The starting design is a 70-residue minibinder set against a bacterial toxin of the RelE/ParE family.

Target: MAYRVDISIPALADAEDAYFWVKHHSPTTAGDWYEGLLSAINSLENSPLRCPLAPENADVTLEVRQLLYGKRQQQYRVLFGIEYDDEAGEQIVRVYRIWHSARRKATAEDIKEGHVKQGP

Starting binder: MTIEEVVEELARTSRGNRLMLEALLVFPREGEVEPAARVLAQIRRNPYFNAELVEKLRAEFDEWAARERQ

The binder's second helix lies across a largely hydrophobic patch formed by target I7, L12, Y19, Y34 and L38. Its third helix sits alongside, with R38 forming salt bridges to target D32 and E35, while loop residue R15 reaches target R4 and E90.

All structures and outcomes here are computed, and none has been checked by experiment. Each mutant is built on the best design so far, the incumbent, and compared with it.

## E32V

Binder E32, in the loop between these helices, hydrogen-bonds to target Y19 and the G31 backbone. With E32V in place, predicted binding is about the same as the incumbent's. Valine only grazes those residues, suggesting that the hydrogen bonds contribute little. The starting design stays.

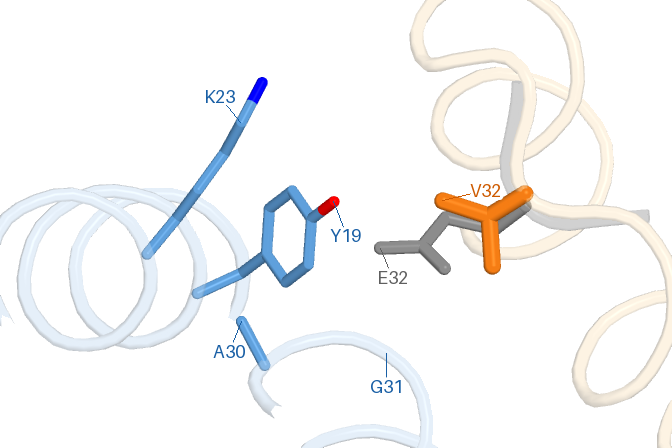
E32V beside target Y19 and G31, with the old side chain gray, the new one orange and target residues blue. Here and below, any dashes link polar atoms that lie close in one sampled model; a bond that most other predictions lack is treated as absent in the text.

## F27L + E30D + R38L + Q42E

On the binder's second helix, F27 touches target Y19, G31 and Y34, and E30 pairs with target K23. On the third, R38 holds its salt bridges and Q42 skims target E35, S39 and N42. This mutant is predicted to bind far less favorably than the incumbent.

No reliable pose emerges. Removing a positive charge and adding a negative one near target E35 may hurt, but no single substitution can be blamed.

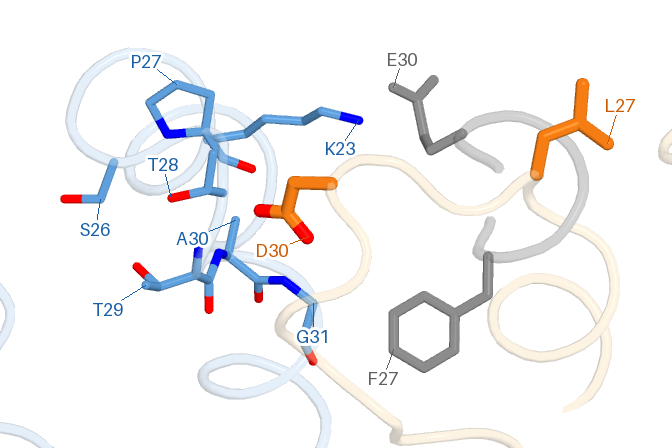
F27L and E30D laid onto the earlier pose, near target K23, P27 and G31.

## V39K

Binder V39, on the third helix, rests against target L38. With V39K, the complex is predicted to form far less readily. The model cannot place the binder with confidence, plausibly because a charged side chain suits this hydrophobic contact poorly.

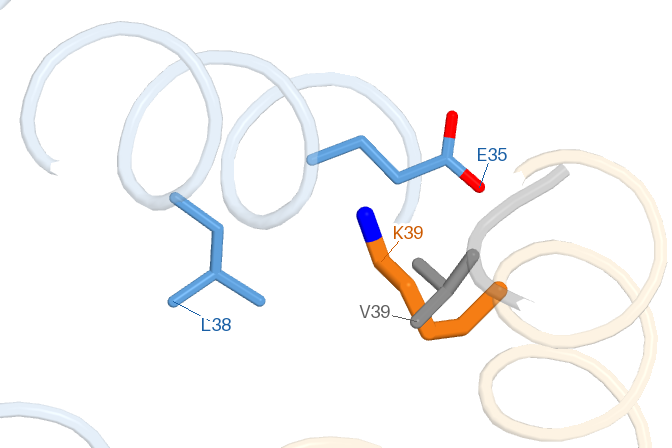
V39K next to target E35 and L38.

## P35H

Binder P35, early in the third helix, lies against target G31. As a result of P35H, predicted affinity is essentially neither gained nor lost, and proline stays.

Histidine hydrogen-bonds to target D32 and touches G31 and E35, while binder R29 gains a salt bridge to target E16. However, binder E32 loses its hydrogen bonds and L19 leaves target A15, so the changes may cancel.

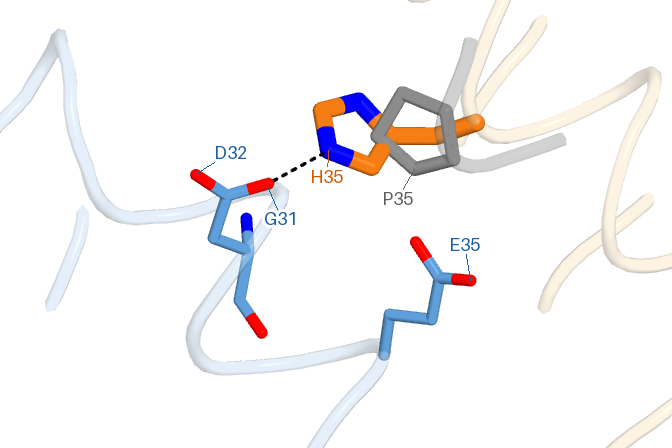
P35H with target G31, D32 and E35.

## F27V

Binder F27 spans target Y19, G31 and Y34. In the F27V mutant, the modelled association is weaker than in the incumbent. Valine reaches only Y34, and binder E30 slips off target Y19 and F20. Despite a few new contacts elsewhere, valine seems too short for this space.

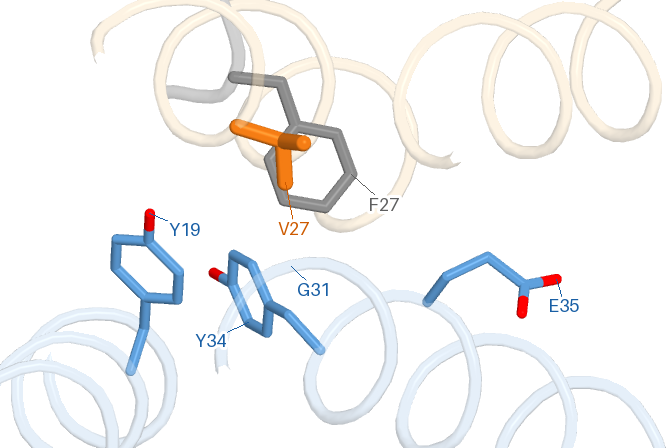
F27V among target Y19, G31 and Y34.

## L19Y + F27L + E32V + P35I

Binder L19, on the second helix, nestles among target I7, L12, A15 and L38, while F27, E32 and P35 surround target G31. Set against the incumbent, this mutant is a far weaker predicted binder.

Its pose is too uncertain to read. E32V alone is neutral, which casts suspicion on the other substitutions or on the combination.

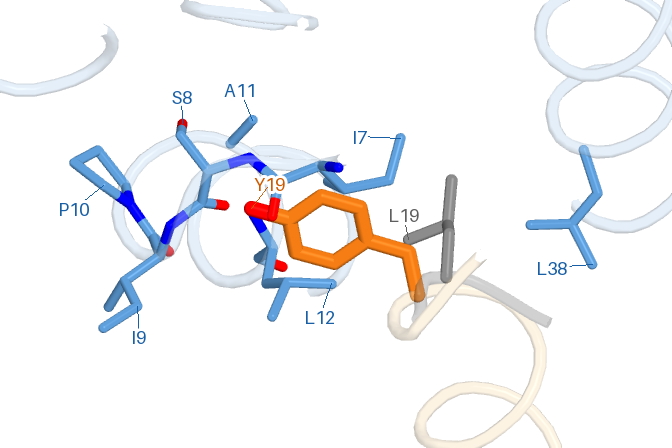
L19Y laid onto the earlier pose, near target I7, L12 and L38.

## V26T

Binder V26, on the second helix, touches target E16 and Y19. With V26T in place, predicted binding is stronger, and this mutant becomes the incumbent.

Threonine lies against target Y19 and F20, and binder E22 no longer sits close to the like-charged target E16. That relief may help, as may a valine-sized side chain with a hydroxyl where aromatic and acidic surfaces meet.

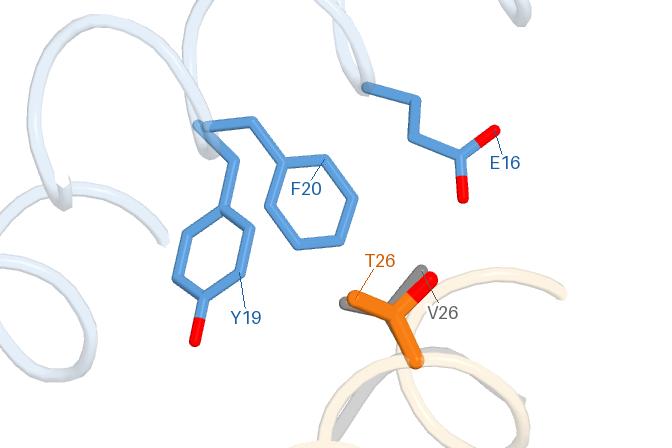
V26T beside target E16, Y19 and F20.

## F27L

In the new incumbent, binder F27 touches only target Y34. The F27L mutant is predicted to bind more favorably, so leucine is carried forward with T26.

Leucine reaches both target Y19 and Y34. Binder A23 and T26 also settle against Y34, and Q42 hydrogen-bonds to target E35. Leucine probably offers more reach than valine while letting its neighbors approach more closely than a rigid ring does. Its presence in two combinations that fare poorly shows how companions can mask a useful substitution.

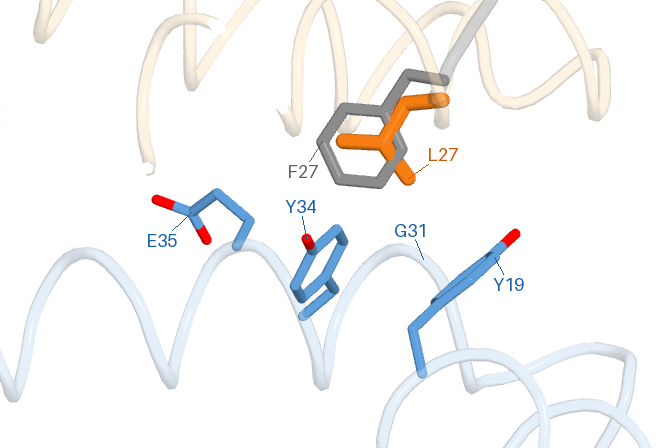
F27L with target Y19, G31 and Y34.

## P35Y

Binder P35 still sits against target G31. With P35Y, the complex is expected to form far less readily, and no dependable pose is found. Glycine lets a partner come very close, so tyrosine may be too large here, although the smaller histidine ring was tolerated in the starting design.

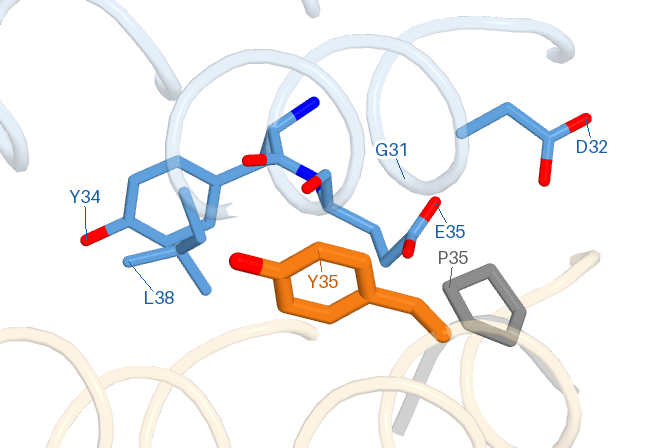
P35Y laid onto the earlier pose, near target G31, D32 and Y34.

## E32R

Binder E32 now forms a salt bridge with target K23, besides contacting Y19 and G31. As a result of E32R, much predicted affinity is lost.

Arginine turns to target T28 and the P27 backbone, while binder E22 and E30 lose contacts. Since valine was tolerated earlier, the likely problem is a long, positive side chain near target K23, more than the missing glutamate.

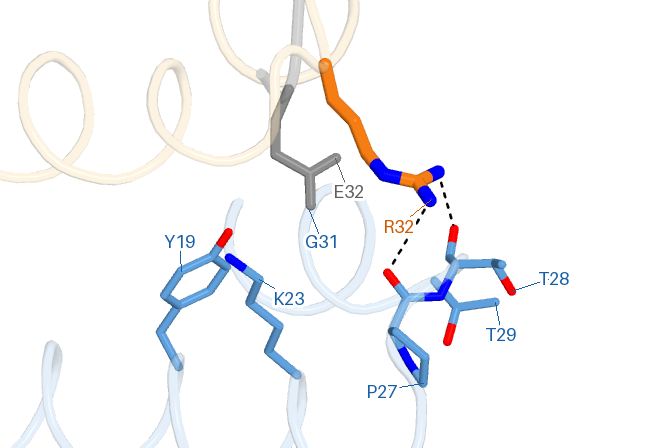
E32R near target K23, P27 and T28.

## R15K + L27K + E30D + P35L

Binder R15 hydrogen-bonds to target R4 and pairs with E90. Binder L27 touches target Y19 and Y34, E30 engages K23, and P35 meets G31. In this mutant, the computed association is far weaker than in the incumbent.

The model finds no convincing arrangement. Placing lysine against the target's tyrosines in place of leucine is one plausible cause, but the effects cannot be separated.

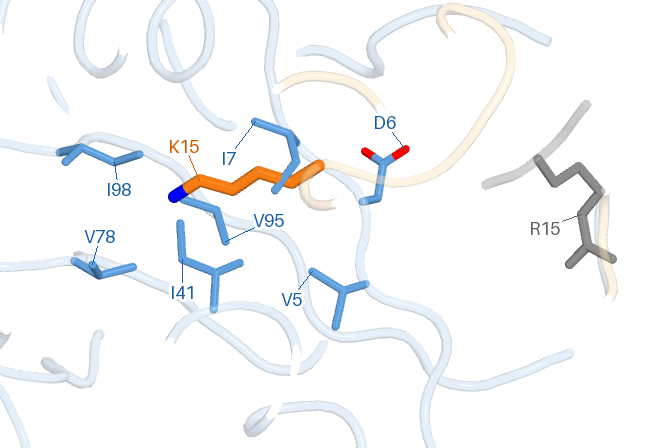
R15K laid onto the earlier pose, near target V5, D6 and I7.

## L27A

Binder L27 bridges target Y19 and Y34. Set against the incumbent, the L27A mutant is predicted to be a far weaker binder, with no trustworthy pose. As with valine, the likely explanation is too little hydrophobic bulk to fill the space.

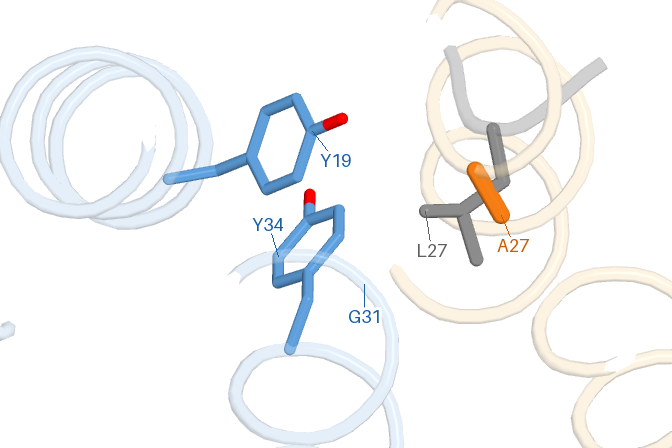
L27A laid onto the earlier pose, among target Y19, G31 and Y34.

## L19Y

Binder L19 is surrounded by target I7, L12, A15, Y34 and L38. With L19Y in place, predicted binding is far weaker.

Tyrosine touches only target I7 and I41. Binder R18 and E22 lose target L12, and A23 loses Y34, suggesting that the ring does not fit and displaces the helix. This may also help explain the earlier combination containing L19Y.

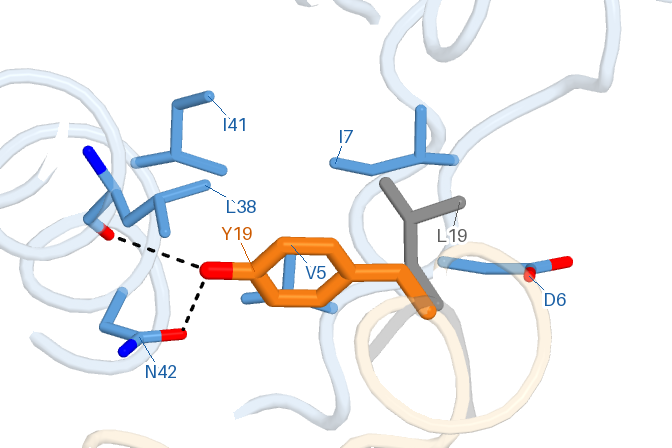
L19Y near target I7, L38 and I41, with the old binder laid onto the new pose.

## V39E

Binder V39 now touches target E35 as well as L38. The V39E mutant is expected to bind far less favorably and has no well-defined pose. Repulsion from target E35 could contribute, but lysine fares as poorly, so the common problem is probably trading a compact hydrophobic side chain for a charged one.

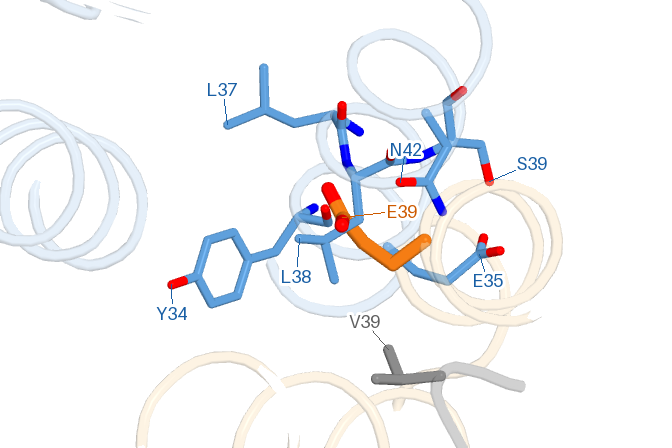
V39E laid onto the earlier pose, near target E35 and L38.

## A23V + P28Y + P35A + E63A

Binder A23 touches target Y34 and P35 touches target G31. Binder P28, on the second helix, and E63, on the fourth, make no consistent target contact. With these substitutions, the complex is predicted to form more readily, and all are carried forward.

Binder V23 reaches target L38 as well as Y34, A35 keeps the contact with G31, and Y28 and A63 stay out of the interface. Nearby packing shifts: binder M20 gains target L38, L19 trades target A15 for I41, and L27 loses target Y19. Fuller packing around target L38 is a reasonable explanation, though no substitution is isolated.

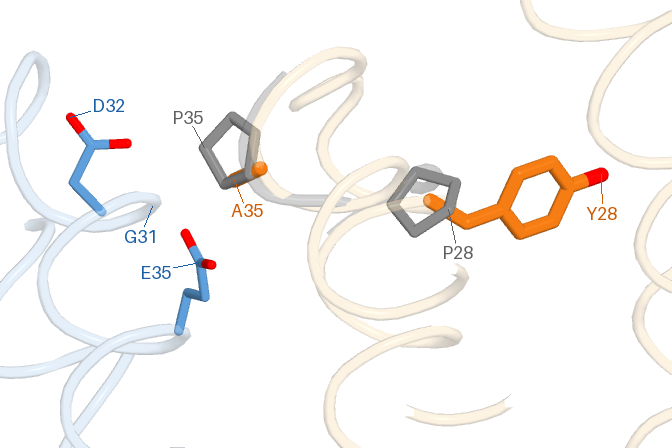
P35A and P28Y, shown with target G31, D32 and E35.

## N17D

Binder N17, in the loop before the second helix, touches target V5 and hydrogen-bonds to N42. As a result of N17D, predicted affinity is lost, so asparagine stays.

Aspartate makes no lasting contact. Binder R15 also loses its backbone hydrogen bond and packing with target R4, and Q42 its bond to target S39. Aspartate lacks asparagine's hydrogen-bond donor and adds a charge, either of which could unsettle the loop.

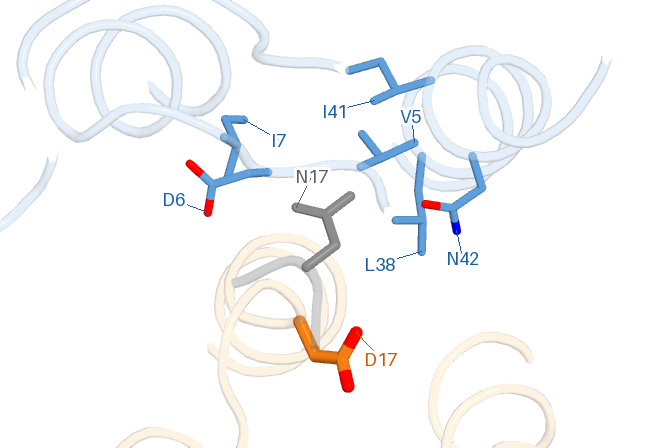
N17D near target V5, I7 and N42.

## The resulting design

The best design carries A23V + V26T + F27L + P28Y + P35A + E63A. Its predicted binding is far better than the starting design's, and its interface is modelled with confidence.

Final binder: MTIEEVVEELARTSRGNRLMLEVLLTLYREGEVEAAARVLAQIRRNPYFNAELVEKLRAEFDAWAARERQ

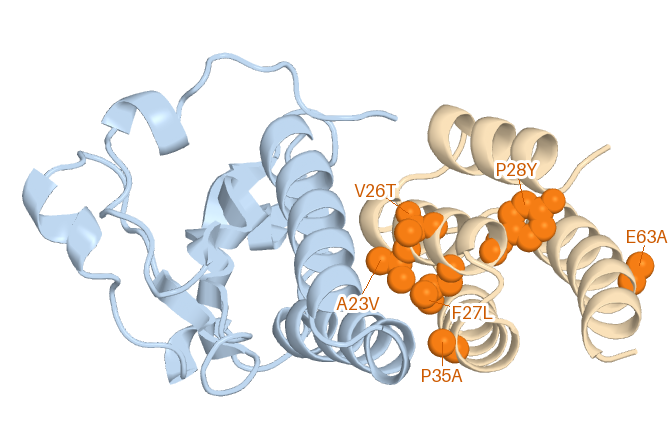
The final complex, with the target pale blue, the binder pale orange and side chains that differ from the start as orange spheres.

## What this target wants

The predictions favor a closely fitted aliphatic core, with binder L19, M20, V23, L27 and V39 covering target I7, L12, Y34, L38 and I41. Leucine beats tyrosine at binder position 19 and is the best residue tried at 27, where shorter side chains fare poorly. Position 39 prefers valine to either charge, and 35 accommodates proline, alanine or histidine but not tyrosine.

Around that core, the predictions favor neutral polar residues: binder T26, which in the final model hydrogen-bonds to target E16, and N17 facing target N42. Binder R15, E30 and R38 retain salt bridges to target E90, K23 and the D32/E35 pair, though none is tested alone. The changes to avoid are charge in the core, oversized rings in close quarters, aspartate at binder position 17 and arginine at 32, near target K23.